# Reading the interface of a minibinder for RsbRD

The target was the RsbT co-antagonist protein RsbRD N-terminal domain-containing protein from Listeriaceae, possibly a single domain of it.

Target sequence: MSSVMRFLSDHTEEAVDYWISTYYVTSEEYQARKYTPGYIDAHRKETITLLKLALLNEESIPTNAKSMGEDRYDMQTSFKDALTSHMSFYRAMNEFLIIHYTKRTFFCVEEEFLDALLKLRKYEAASMEQLIAGYTMQEGLEAPTA

The binder was a 73-residue miniprotein with this starting sequence: SRPEPMLRRAIRNYRENLQIAKELLEEVEAAGGEDAEDERARVLLLRDDFIDFFGEYVRYAKAAFGFVPADVL

Predicted starting complex, target first:
């Protein structure tokens, strides 16, 4: 694990809270669920644990992303909202690293930093494919009979 | 909403991810490299995070739906 990914792994709560406060609070899912007791806190904890796992074992990303897509359909989150939140999550992770790199909160050579940003873009692309697969598979099982 | 399929999926995912964490712990302990102690600490924290998340989720499920699927217990 690179020093940049180690920094992210050690600060996952802060990074996820940055995403929530910056992007997720404006989503349809958040607005619909913010008064549902325990939902936002459970989703936050789930997001933190899945990010930690992904950083330690990137091979877990496809299965967990597919499950996230299935969940979004079952929760009646719109396809657009699910994709937007997924994209904003990875945008927020890149922004979090950029903010802390420029503030000198951690140190690495520039090549390591840029490689980490690119790696997160690759995770986003791979996980988006599986999120779409999970969402659309669940939709195909139930949508035609409604 | 669709609470029962989501609960079953969450529980299955918890079990699979906890198993991954156990396998990572074995792998780190077997490898024994210079970062092994630091990596072990991260895997143990992840395992504990999954246990804590599962406890929170079970409490949520009991409050919201009045049950926990039997295949969890």
């Amino acid at each position: 694990m690179s020093s940049v990914m180690r920094f992210l792994s050690d600060h996952t709560e802060e990074a996820v809270d940055y995403w929530i406060s910056t992007y997720y609070v404006t989503s349809e899912e958040y607005q619909a669920r913010k008064y549902t007791p325990g939902y936002i806190d459970a989703h936050r904890k789930e997001t933190i644990t899945l990010l930690k796992l992904a950083l330690l074992n990137e091979e877990s990303i496809p299965t967990n992303a597919k499950s996230m897509g299935e969940d979004r359909y079952d929760m009646q989150t719109s396809f657009k909202d699910a994709l937007t939140s997924h994209m904003s999550f990875y945008r927020a992770m890149n922004e979090f690293l950029i903010i802390h790199y420029t503030k000198r909160t951690f140190f690495c050579v520039e090549e390591e930093f840029l490689d980490a940003l690119l790696k997160l873009r690759k995770y986003e692309a791979a996980s988006m494919e599986q999120l779409i697969a999970g969402y659309t598979m669940q939709e195909g099982l139930e949508a035609p009979t409604a | 909403s669709r609470p029962e399929p989501m609960l079953r999926r969450a529980i299955r995912n918890y079990r699979e991810n906890l198993q991954i964490a156990k396998e990572l712990l074995e792998e780190v302990e077997a490898a024994g490299g210079e970062d092994a102690e630091d990596e072990r600490a991260r895997v143990l924290l992840l395992r504990d995070d999954f246990i804590d998340f599962f406890g929170e989720y079970v409490r949520y499920a009991k409050a919201a739906f009045g049950f926990v699927p039997a295949d969890v217990l």

The site on the target was mostly helical. Binder helix 1 ran from an acidic patch (target Glu70, Asp71 and Asp74) toward target Asn57, while helix 2 lay along target Lys45, Thr49, Lys52 and Leu53. All structures and outcomes described here are model predictions, and none was tested experimentally.

## 1. R42E

The swap R42E lowered predicted affinity relative to the starting design. In helix 2, binder Arg42 had formed a salt bridge with target Asp10 and rested against Arg6 and Leu56. The mutant could not be placed reliably, so repulsion between the glutamate and Asp10 is only a plausible explanation.

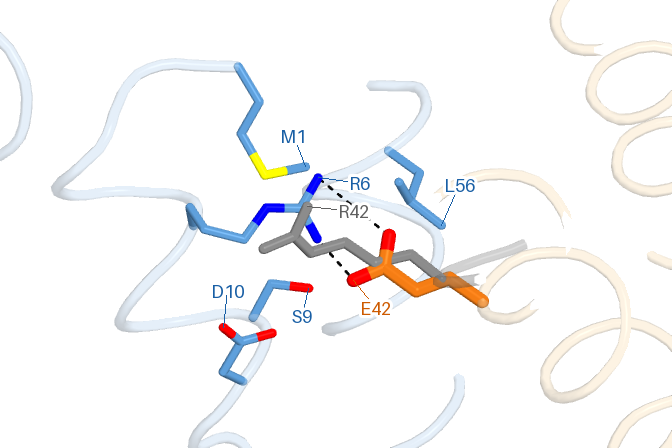
R42E, with the old side chain in gray, the new one in orange, and target Met1, Arg6, Ser9, Asp10 and Leu56 in blue. Throughout, dashed lines are the polar contacts of just the one model drawn; the discussion ignores those that don't recur across predictions.

## 2. F53L

F53L was predicted to be harmless but brought no gain, and was not kept. Binder Phe53, in helix 2, had touched target Lys45 and Glu46, whereas leucine touched Lys45 and Thr49. The aromatic ring appeared dispensable.

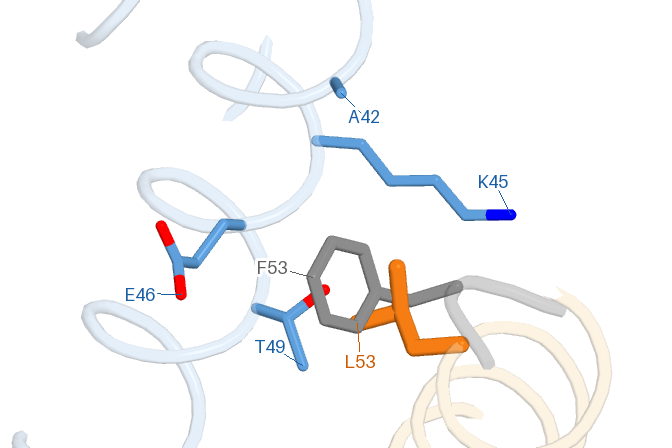
F53L beside target Ala42, Lys45, Glu46 and Thr49.

## 3. M6Y+L46M

With M6Y+L46M, the modelled interaction got weaker. Binder Met6 in helix 1 had lain against target Asp74 and Met75, and binder Leu46 in helix 2 against target Leu53. Either swap could have spoiled the fit, but there was no dependable structure to tell them apart.

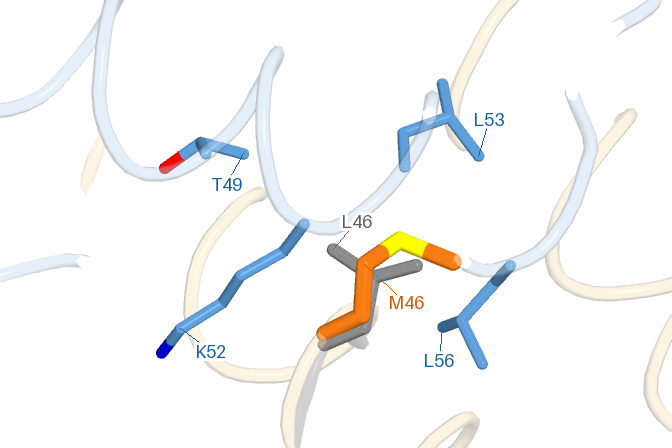
L46M near target Thr49, Lys52, Leu53 and Leu56.

## 4. R9V

R9V underperformed the starting design in silico. From helix 1, binder Arg9 had made salt bridges with target Glu70, Asp71 and Asp74. The mutant's placement was uncertain, but a short, neutral valine presumably left that acidic patch without a key partner.

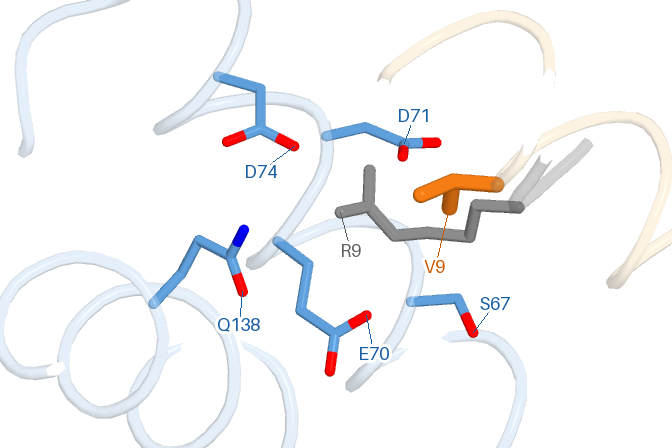
R9V with target Ser67, Glu70, Asp71, Asp74 and Gln138.

## 5. I20H+E39L

The pair I20H+E39L was predicted to be harmful. Binder Ile20 in helix 1 had leaned on target Asn57, while binder Glu39 in helix 2 only grazed target Met1. No trustworthy arrangement emerged for the mutant, and neither swap could be singled out.

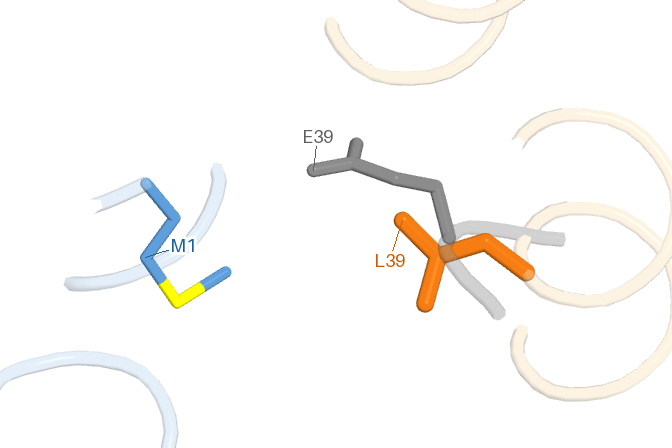
E39L, overlaid on the earlier design's pose, near target Met1.

## 6. D49S

D49S made the modelled interaction far stronger and gave the best design so far. Binder Asp49 in helix 2 had formed a salt bridge with target Lys52. Serine instead hydrogen-bonded to target Thr49 and sat against both Thr49 and Lys52. Nearby, binder Asp52 gained a salt bridge with target Lys45, and binder Phe53 reached target Ala42. An uncharged residue here may have let the helix settle better, outweighing the lost ion pair.

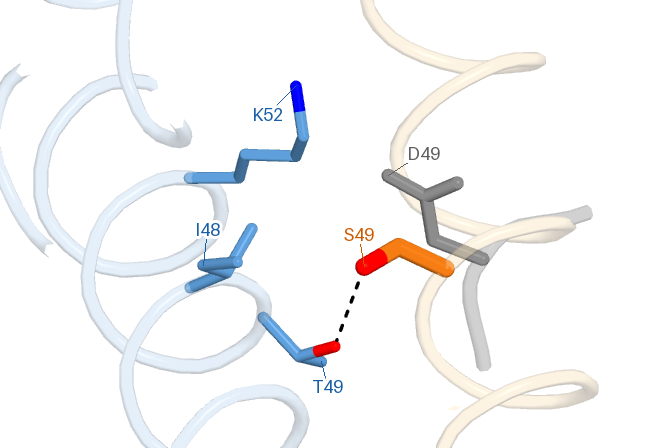
D49S beside target Ile48, Thr49 and Lys52.

## 7. E56A

Added to the D49S design, E56A raised predicted affinity and was carried forward. Binder Glu56 in helix 2 had paired with target Lys45, but also sat close to the negatively charged target Asp41. Alanine kept contact with target Ala42 and Lys45, and binder Tyr60 now met target Thr36. Relief from repulsion was probably worth more than the salt bridge.

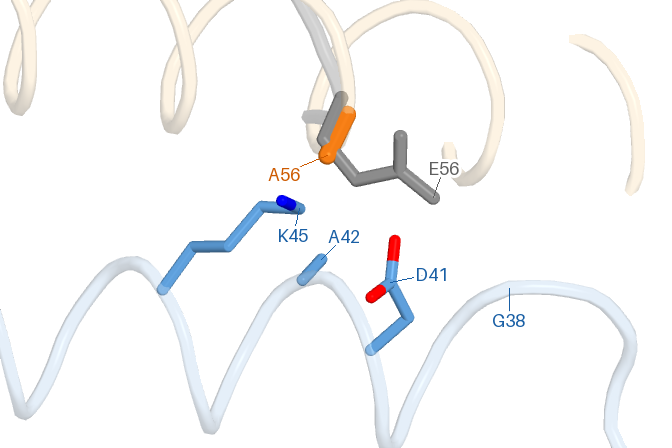
E56A with target Gly38, Asp41, Ala42 and Lys45.

## 8. N13R+R42E

Predicted affinity was far lower for N13R+R42E than for the best design so far. In helix 1, binder Arg13 kept the asparagine's hydrogen bond to target Ser67 and added salt bridges with Glu46 and Asp71. Binder Glu42 paired with target Arg6 but faced the like charge of Asp10, and binder Phe53 lost target Ala42. The new salt bridges were thus a poor guide. R42E had been unfavorable alone and probably contributed, while the role of N13R remained unknown.

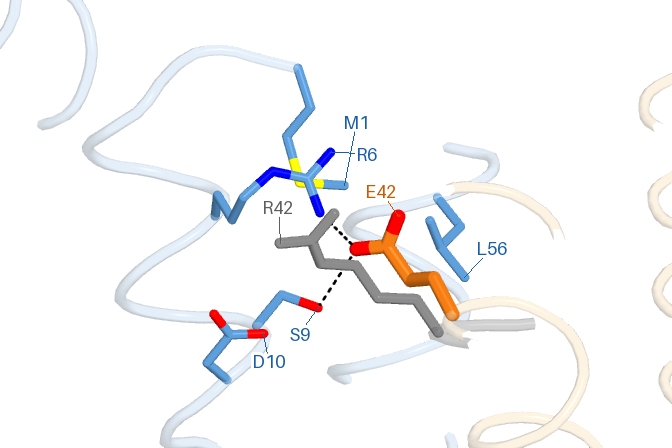
R42E among target Met1, Arg6, Ser9, Asp10 and Leu56.

## 9. F50Q

F50Q weakened the modelled interaction. Binder Phe50 in helix 2 had covered target Thr49 and Leu53, whereas glutamine made only a backbone hydrogen bond with Thr49. Binder Leu24, Arg42 and Ala56 also lost contacts, suggesting that a polar side chain at this largely nonpolar spot loosened the wider interface.

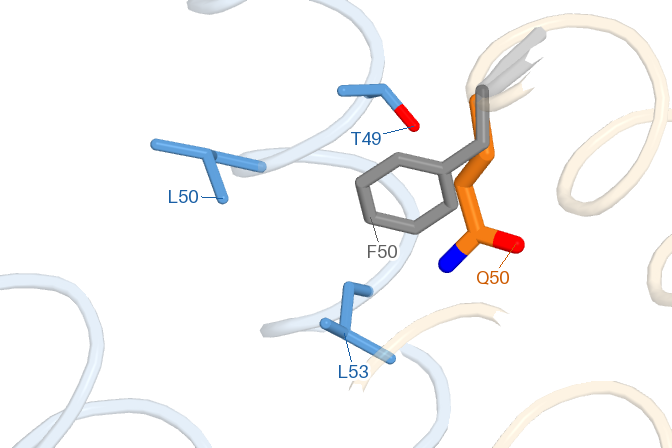
F50Q beside target Thr49, Leu50 and Leu53.

## 10. L45D+F50I

L45D+F50I outperformed the best design so far in silico, and both helix 2 swaps were kept. Binder Leu45 had hardly reached target Lys52, but aspartate formed a salt bridge with it. Binder Ile50 stayed against target Thr49 while giving up Leu53. The new charge pair may have helped, although neither swap was tried alone.

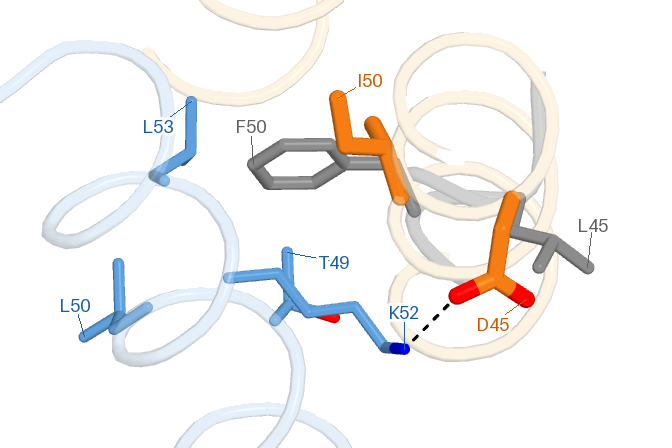
L45D+F50I with target Thr49, Leu50, Lys52 and Leu53.

## 11. P5R

P5R left predicted affinity about the same and was set aside. Binder Pro5 in helix 1 had only brushed target Asp74, while arginine formed salt bridges with Asp74 and Glu142. The contacts did not explain why this brought no benefit.

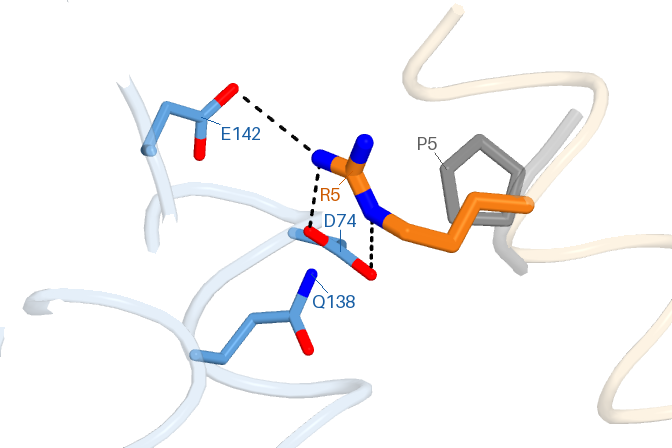
P5R near target Asp74, Gln138 and Glu142.

## 12. D52N

D52N was predicted to be harmless, and was not adopted. Binder Asp52 in helix 2 had made a salt bridge with target Lys45, which asparagine scarcely touched. That pairing apparently contributed little, as is common when water competes for surface charges.

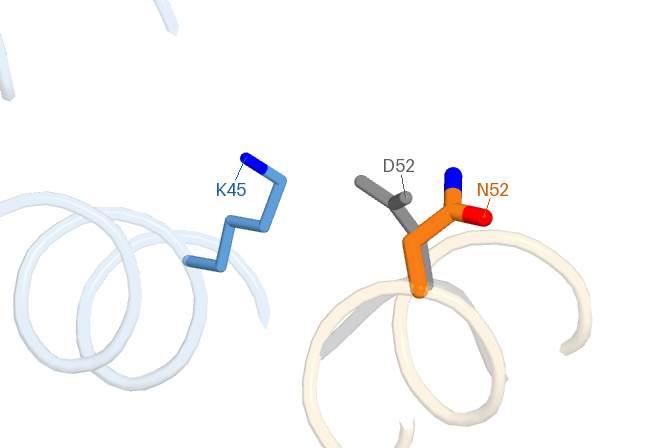
D52N beside target Lys45.

## 13. F67I

F67I was predicted to be helpful and joined the best design so far. Neither side chain at this binder loop position made steady contact with the target. Elsewhere, binder Ser1 gained a backbone hydrogen bond with target Gln76, and binder Met6 reached target Asp71. The effect may have been indirect, but the contacts did not reveal how.

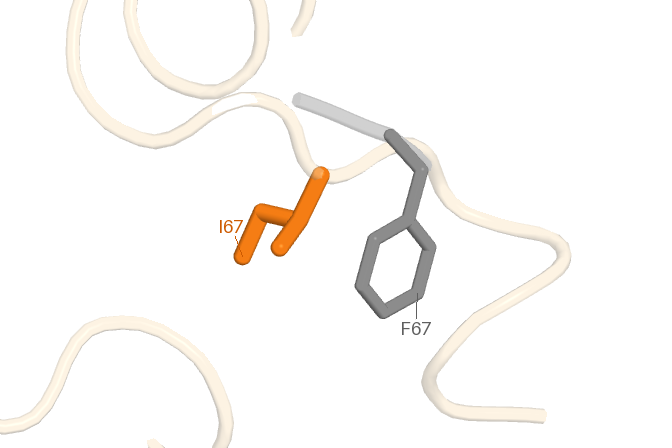
F67I, with no target residue close enough to be drawn.

## 14. D45N

With D45N, the modelled interaction was about as strong as before, so aspartate stayed. The salt bridge from binder position 45 to target Lys52 became a hydrogen bond. A polar partner for that lysine seemed sufficient, even without a charge.

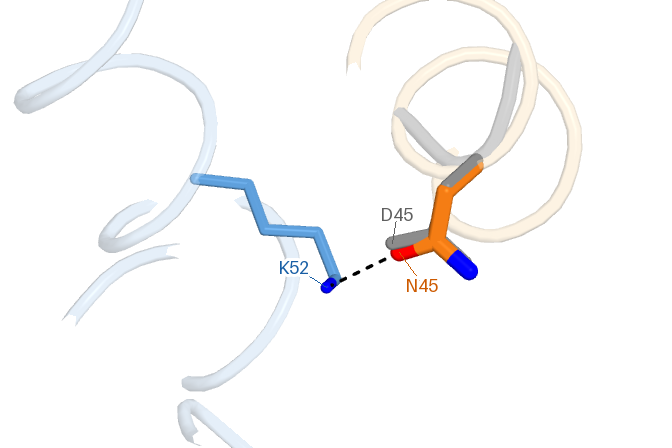
D45N beside target Lys52.

## 15. S1N+S49L

S1N+S49L roughly matched the best design so far in silico and was not kept. At the binder's N-terminus, Asn1 added hydrogen bonds to target Arg33 and Gln76. Binder Leu49 lost serine's side-chain hydrogen bond to target Thr49, kept the backbone one, and nestled against Ile48, Thr49 and Lys52. This suggested that D49S owed more to removing aspartate than to adding a hydroxyl.

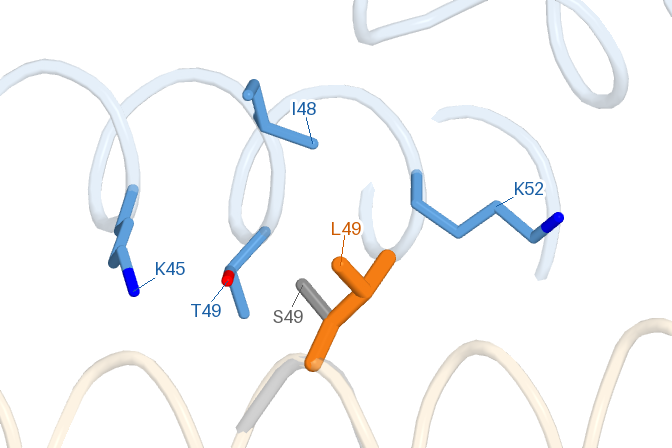
S49L with target Lys45, Ile48, Thr49 and Lys52.

## 16. R42L+F53S

Predicted affinity was essentially unchanged by R42L+F53S, and neither swap was carried forward. Binder Leu42 touched target Arg6, Ser9 and Leu56, shedding both the salt bridge to Asp10 and the repulsion from Arg6. Binder Ser53 stayed against target Lys45 and hydrogen-bonded to Thr49, while binder Tyr60 lost target Thr36. Gains and losses may have cancelled.

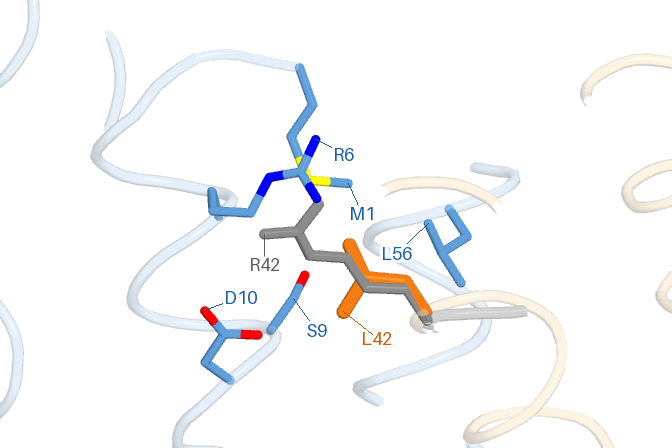
R42L among target Met1, Arg6, Ser9, Asp10 and Leu56.

## 17. S1N

On its own, S1N was predicted to be neutral, so serine remained. Binder Asn1 kept the backbone hydrogen bond with target Gln76 and added a hydrogen bond to target Arg33. Chain ends are often mobile, which may have limited the value of that bond.

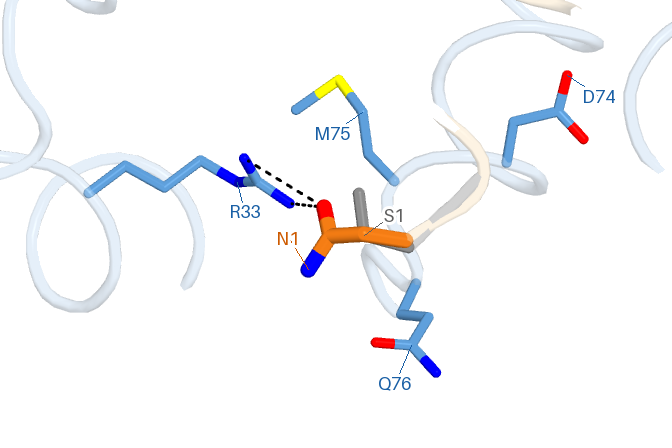
S1N near target Arg33, Asp74, Met75 and Gln76.

## The best design and what the target favored

The best design overall carried L45D+D49S+F50I+E56A+F67I. It far outperformed the starting design in silico, and its interface was predicted with confidence.

Final sequence: SRPEPMLRRAIRNYRENLQIAKELLEEVEAAGGEDAEDERARVLDLRDSIIDFFGAYVRYAKAAFGIVPADVL

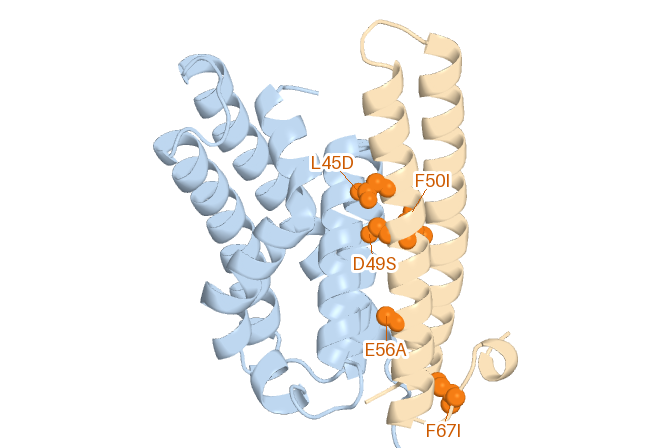
The whole final complex, with the target in pale blue, the binder in pale orange and the side chains that differ from the start as orange spheres.

At the target's acidic patch, the predictions favored a long, positive side chain at binder position 9. It was supported by binder Arg2 and Met6 against target Asp74, while binder Ile20 and Leu24 met target Asn57 farther along helix 1.

On binder helix 2, they favored uncharged residues around target Thr49: serine or leucine at 49 and a hydrophobic side chain at 50, with binder Leu46 covering target Leu53. Position 45 suited a polar or acidic partner for target Lys52, and position 56 a small, neutral residue. Binder positions 1, 5, 52 and 53 tolerated the swaps tried, and isoleucine was preferred at 67 for unclear reasons.

The predictions argued against acidic residues at binder positions 42, 49 and 56, valine at 9, glutamine at 50, and the pairs M6Y+L46M and I20H+E39L. They did not reward salt bridges as such, since a charge that paired with one target residue could still be a poor match for its neighbors.